The target is a tetratricopeptide repeat protein from Amycolatopsis.

Target sequence: MPDLVALAIKDGWTSARRDDYPVTLEYFQALRSEHPEDPRTQYALACALDYSGLEAGAAEEYERCDWSALPDDDRRGGRVQYASTLRNLGRYNEALAVLRAVRQEHRLDGAAVVFTALTLVDLGNAAAGVAELANHLLDVSDDQRLLRYEWALRRYIGAIGTSPS

Starting binder: MSPEEAARRARIAAEFYEKILPLLAEGSEENDVRITVFLAVYGKYGPPEGLAELRRRYEEVKRRRA

Predicted structure:
């Protein structure tokens, strides 16, 4: 039997329009109301609020998500989106906590690392942000011209990350 | 209500009416969630008699499956 809720979610996004977001919101609110038992309708509504620029409302709906009940890609990408929304609201430490959870599950997720670094910059700790990005570059790179310096770079980067306390 | 807002609402209602019709014609239960959600949106913007007619057709589609 096909996944009927997934089809309805896909339909909502296929016809979504930023220039008429109240209709998009109405659609996903209706879907959430008709299928409150499916954790994906909660996540879709949060995404729709975020898509519509209603970030405070989006954060409230993201907070209600049962992330463990969502597919892995939505759990990963959705929490990166949630952290980005928290960052836009100035809730930086909450954003970092969400990103930390994503990175524990997905150590090499570049988006989570970049948003971590950006949020550290917002908190006034650009040095820690550079350390996060530089370590990630070493973690994912296969560039031997870079990797020949890895041991030294890891030491220098580590000094940056532990400096301010 | 302004004439502009009335026209916007009518346009939205017509759009969702047009989304519902082919799904009703197909008659497949694979469309039941989509039809239900489209009807809910239509009901916010469209006339009550239009919603009643669409709901009646949908109930008939479901009955023909039994």
């Amino acid at each position: 039997m096909p996944d009927l809720v997934a089809l309805a979610i896909k339909d909502g996004w296929t016809s979504a329009r930023r220039d008429d977001y109240p209709v998009t919101l109405e659609y996903f609110q209706a879907l959430r109301s008709e299928h409150p038992e499916d954790p994906r309708t909660q996540y879709a509504l949060a995404c729709a609020l975020d898509y519509s620029g209603l970030e405070a409302g989006a954060a409230e709906e993201y907070e209600r998500c049962d992330w463990s009940a969502l597919p892995d890609d939505d759990r990963r990408g959705g929490r990166v989106q949630y952290a980005s929304t928290l960052r836009n609201l100035g809730r930086y430490n909450e954003a970092l906590a969400v990103l930390r959870a994503v990175r524990q599950e997905h150590r090499l997720d570049g988006a989570a690392v970049v948003f971590t670094a950006l949020t550290l910059v917002d908190l006034g700790n650009a040095a820690a942000g550079v350390a996060e990005l530089a370590n990630h570059l070493l973690d994912v790179s296969d560039d031997q011209r870079l990797l020949r310096y890895e041991w030294a770079l890891r030491r220098y980067i580590g000094a940056i990350g532990t400096s301010p306390s | 209500m302004s004439p502009e807002e009335a026209a916007r609402r009518a346009r939205i209602a017509a759009e969702f009416y047009e989304k519902i019709l082919p799904l009703l014609a197909e008659g497949s239960e694979e469309n039941d969630v989509r039809i239900t959600v489209f009807l809910a949106v239509y009901g916010k913007y469209g006339p009550p008699e239009g919603l009643a007619e669409l709901r009646r057709r949908y109930e008939e589609v479901k009955r023909r499956r039994a």

All structures and effects described here come from computational prediction, and real binding may differ.

The first candidate carries V41A in binder helix 2, where valine rests against target E26 and Y27. Is it predicted to at least match the starting design?

Result: Yes, and it surpasses it, becoming the template, the best design so far and the base for further mutations. Alanine only grazes target E26 and A30. Binder E15 and F16 gain contacts while R8, I12 and T36 lose some, so the smaller side chain may let the helices settle differently.

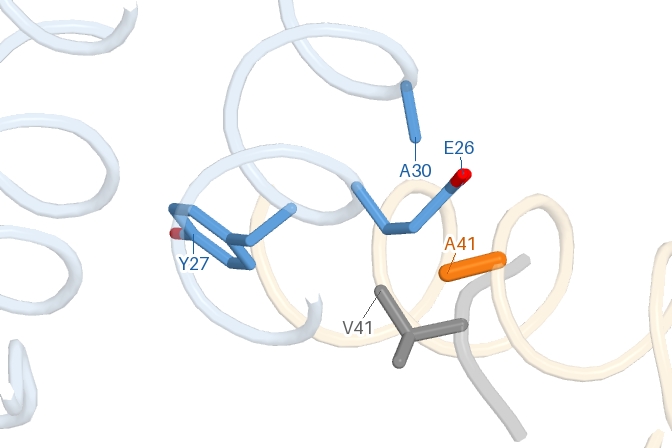
V41A beside target E26, Y27 and A30, with the old side chain gray, the new one orange and target residues blue. Only one of the repeated predictions is pictured each time, with dashes for its possible hydrogen bonds; the text counts only contacts that most of the models share.

Binder R34, in helix 2, lies against target A8 and forms a salt bridge with D11. In which direction does R34G push predicted binding?

Result: Sharply downward, with no reliable pose. Glycine gives up both charge and packing, and may also loosen the helix.

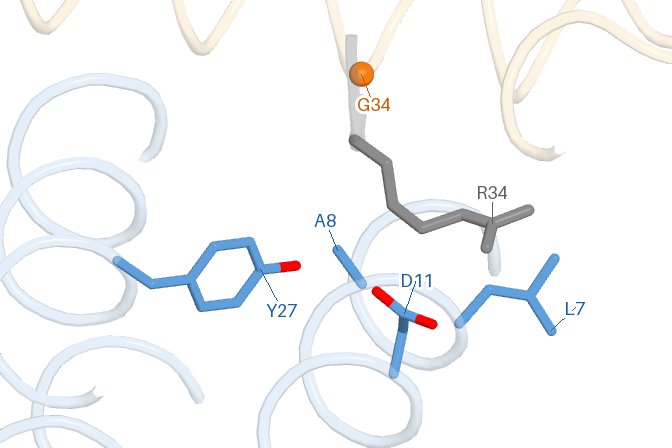
R34G overlaid on the template's pose, near target L7, A8, D11 and Y27.

Does R34V, placing a small hydrophobic residue at that same site by target A8 and D11, reduce predicted affinity?

Result: Yes, greatly, and the pose is again uncertain. Both replacements lack arginine's reach and positive charge, which probably suit the acidic D11.

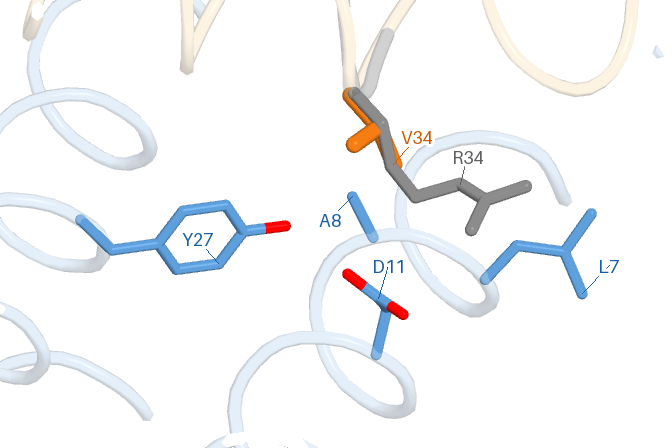
R34V overlaid on the template's pose, near target L7, A8, D11 and Y27.

Binder K19, in helix 1, only brushes target S15. If the K19Q candidate were built, would it beat the template?

Result: Probably not; it is expected to fall far short, with no convincing placement on the target. So faint a contact does not explain the loss.

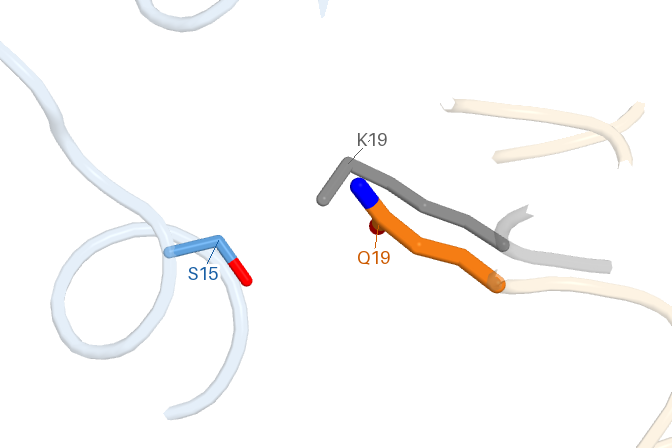
K19Q beside target S15.

Binder E29, in helix 2, lightly touches target M1 and L4. Does predicted binding survive E29T intact?

Result: No, it weakens severely, leaving no dependable pose. The contacts offer little explanation, though threonine's branched side chain may suit the helix less well.

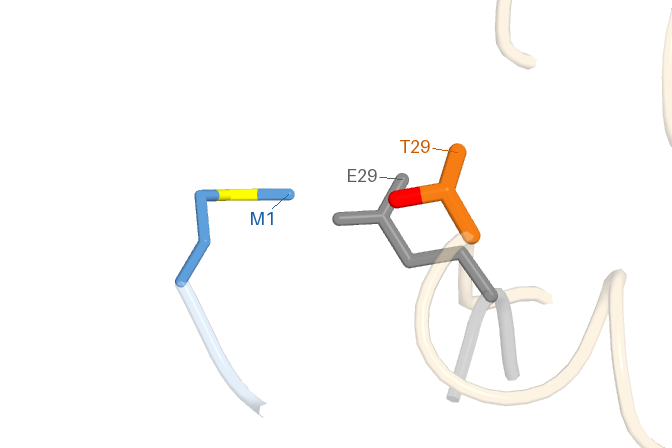
E29T beside target M1.

What happens when K19L puts leucine in place of the binder lysine that skims target S15?

Result: Binding probably deteriorates badly, and the model cannot place the binder with confidence. Polar and hydrophobic replacements both remove the positive charge, which may matter in a way the contacts do not show.

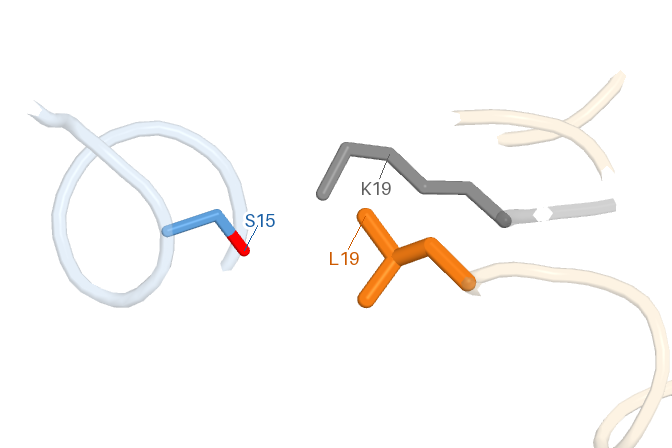
K19L overlaid on the template's pose, near target S15.

Binder R8, in helix 1, initially paired with target D20 but has no stable target contact in the template. Is R8N predicted to be at least as good?

Result: Yes, it is better, and becomes the template. Asparagine makes no lasting contact either, but binder K44 now packs against target E26, so the benefit may be indirect.

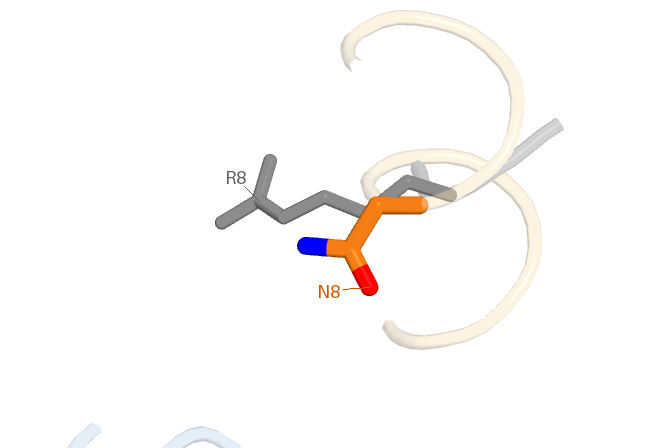
R8N, with no target residue close enough to draw.

Binder F38, in helix 2, leans on target Y27. Which way does F38M move predicted binding?

Result: Upward, and the template now carries V41A/R8N/F38M. Methionine keeps the Y27 contact, and its flexible hydrophobic chain may fit there more easily than a rigid ring.

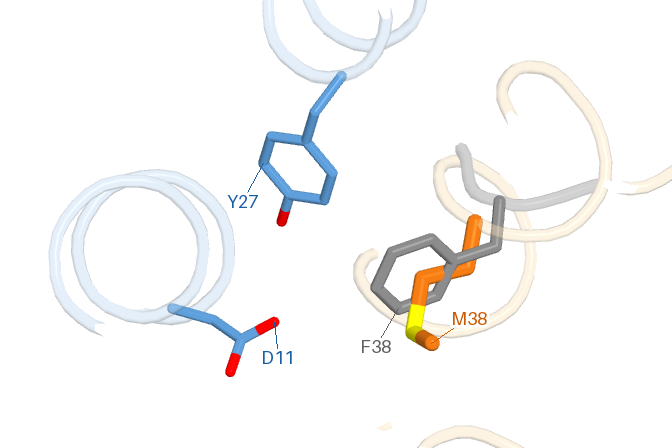
F38M beside target D11 and Y27.

Binder R11, in helix 1, forms a salt bridge with target D20 while sitting near the like-charged target R17. Does R11E lower predicted affinity?

Result: Yes, affinity seems to decrease. Glutamate finds no steady partner, suggesting that the bridge to D20 is worth more than relief from the repulsion of R17.

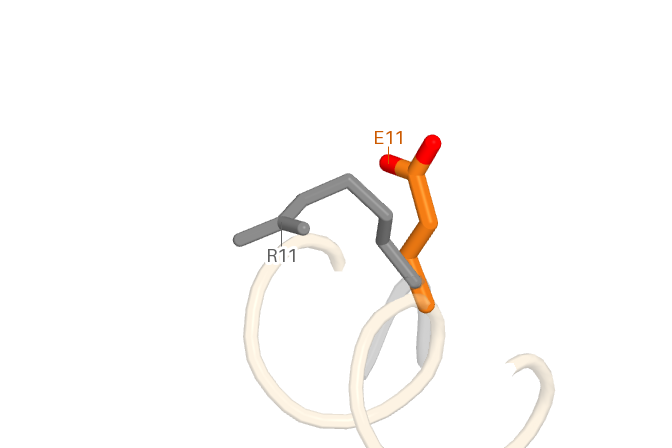
R11E with the old binder overlaid on the new pose, and no target residue close enough to draw.

Binder F16, in helix 1, has no consistent target contact in the template. Would the F16Y candidate outperform the template?

Result: Probably not; its predicted binding is far weaker. Tyrosine packs against target V23 and Y27 and hydrogen-bonds to the target backbone there. These added contacts do not account for the drop, though the hydroxyl may be costly to bury.

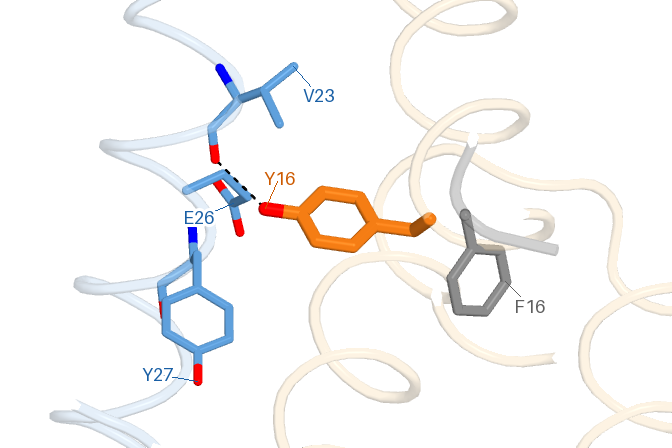
F16Y beside target V23, E26 and Y27.

Binder I12, in helix 1, sits against target V23. Does predicted binding come through I12W unharmed?

Result: No, it weakens greatly. Tryptophan reaches target S15, R17, V23 and Y27 and hydrogen-bonds to the S15 backbone, but the pose shifts. Binder R9 takes over the D20 salt bridge from R11, and binder V33 loses target A8. The bulky ring probably forces a poorer overall fit.

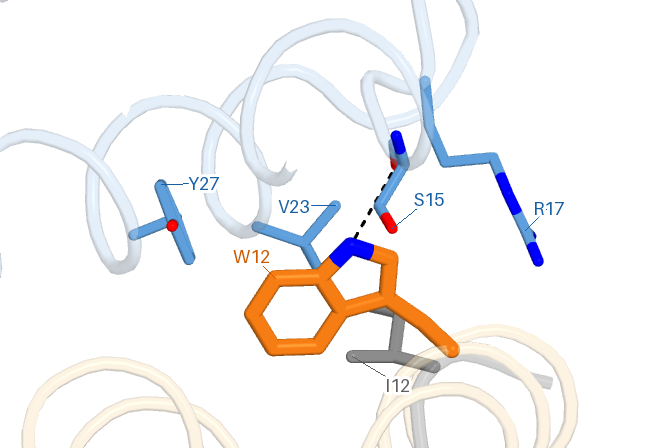
I12W with the old binder overlaid on the new pose, near target S15, R17, V23 and Y27.

Binder V33, in helix 2, nestles among target L4, A8 and H35. What becomes of binding with V33I?

Result: It probably deteriorates sharply. Isoleucine keeps L4 and H35 but trades A8 for target V5, suggesting a site too snug for one extra carbon.

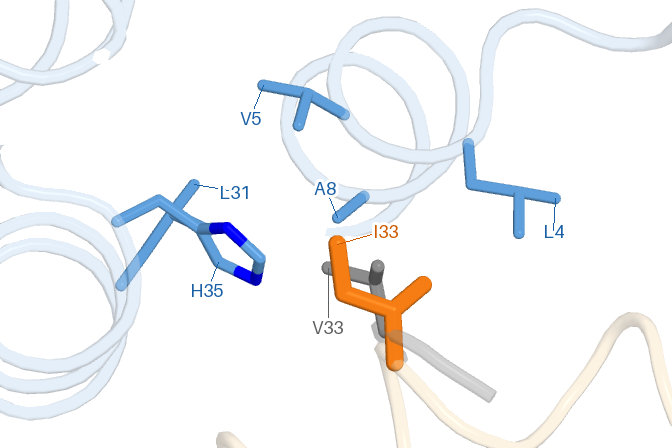
V33I among target L4, V5, A8, L31 and H35.

R11L puts leucine in place of the binder arginine that pairs with target D20 near R17. Is this candidate expected to hold its own against the template?

Result: No, it falls short. Leucine, like glutamate, makes no stable target contact, which again points to the value of the salt bridge.

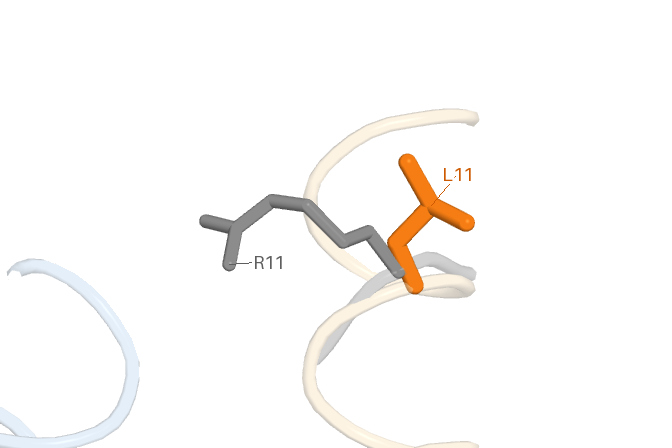
R11L with the old binder overlaid on the new pose, and no target residue close enough to draw.

Binder K44, in helix 2, forms a salt bridge with target E26. Where does K44F send predicted binding?

Result: Steeply downward, with no trustworthy pose. An uncharged ring cannot replace the ion pair and is probably a poor neighbor for the carboxylate.

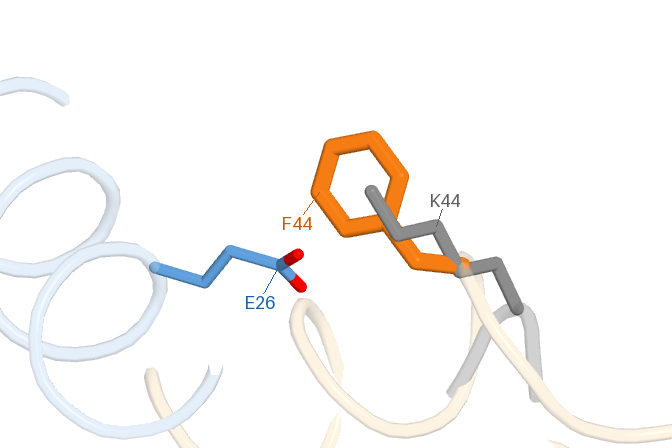
K44F overlaid on the template's pose, near target E26.

Binder A41 makes only glancing contact with target E26, Y27 and A30. Does A41S reduce predicted affinity?

Result: Yes, affinity seems to fall, although serine packs against E26 and hydrogen-bonds to it. That bond may not repay the cost of taking a hydroxyl out of water. With valine also behind alanine, the site appears to prefer something both small and nonpolar.

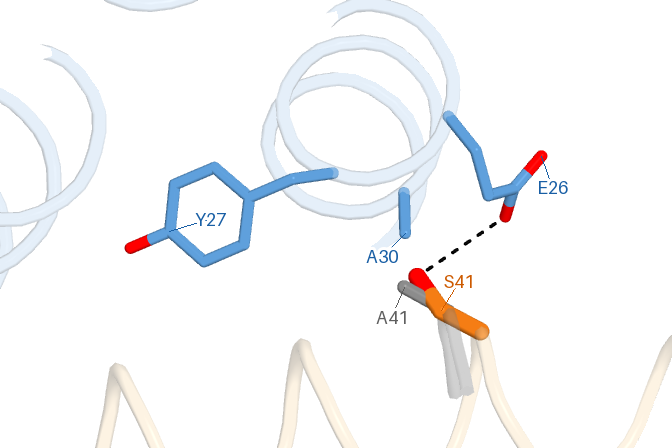
A41S beside target E26, Y27 and A30.

V33D introduces a negative charge where the binder's valine meets target L4, A8 and H35. If built, would this candidate beat the template?

Result: Probably not; it is expected to be far worse, and no clear pose emerges. A largely hydrophobic site is likely to resist a buried charge. Together with V33I, this suggests that both size and polarity matter here.

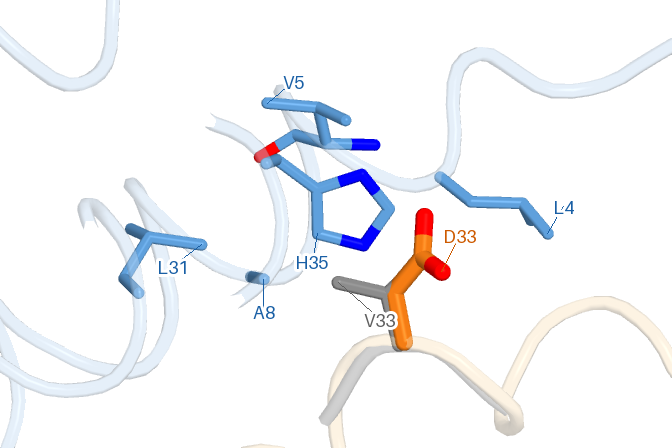
V33D overlaid on the template's pose, near target L4, V5, A8, L31 and H35.

The best design overall is R8N/F38M/V41A. Its predicted binding is far better than the starting binder's, and its interface is modelled with confidence.

Final binder: MSPEEAANRARIAAEFYEKILPLLAEGSEENDVRITVMLAAYGKYGPPEGLAELRRRYEEVKRRRA

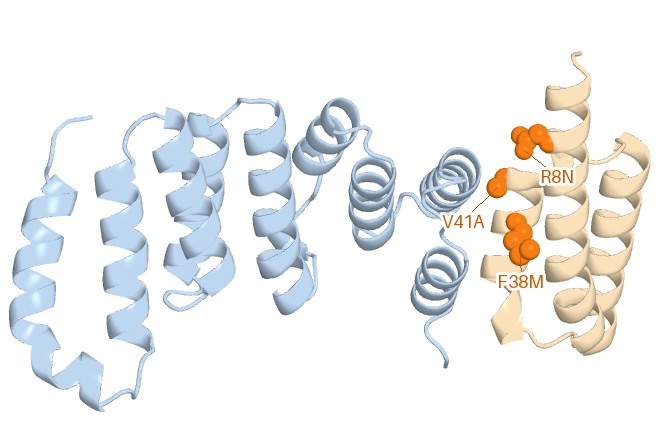
The final complex, with the target pale blue, the binder pale orange and side chains that differ from the start as orange spheres.

The predictions favor a binder whose second helix presents compact or flexible nonpolar side chains: valine at 33 against target L4, A8 and H35, methionine at 38 against Y27, and alanine at 41. In helix 1, isoleucine at 12 suits target V23. Binder V37, A40, Y42 and Y45 also contact the target, along its helix from V23 to E34, but their importance is untested.

Around this core, the predictions favor positive residues facing the target's acids: binder R11 at D20, R34 near D11, and K44 at E26. They also favor keeping binder K19 and E29, despite their faint contacts, and a short asparagine over arginine at 8. They disfavor extra bulk at 12, 33 and 41, a charge at 33, and added hydroxyls at 16 and 41, even where these bring new contacts or hydrogen bonds.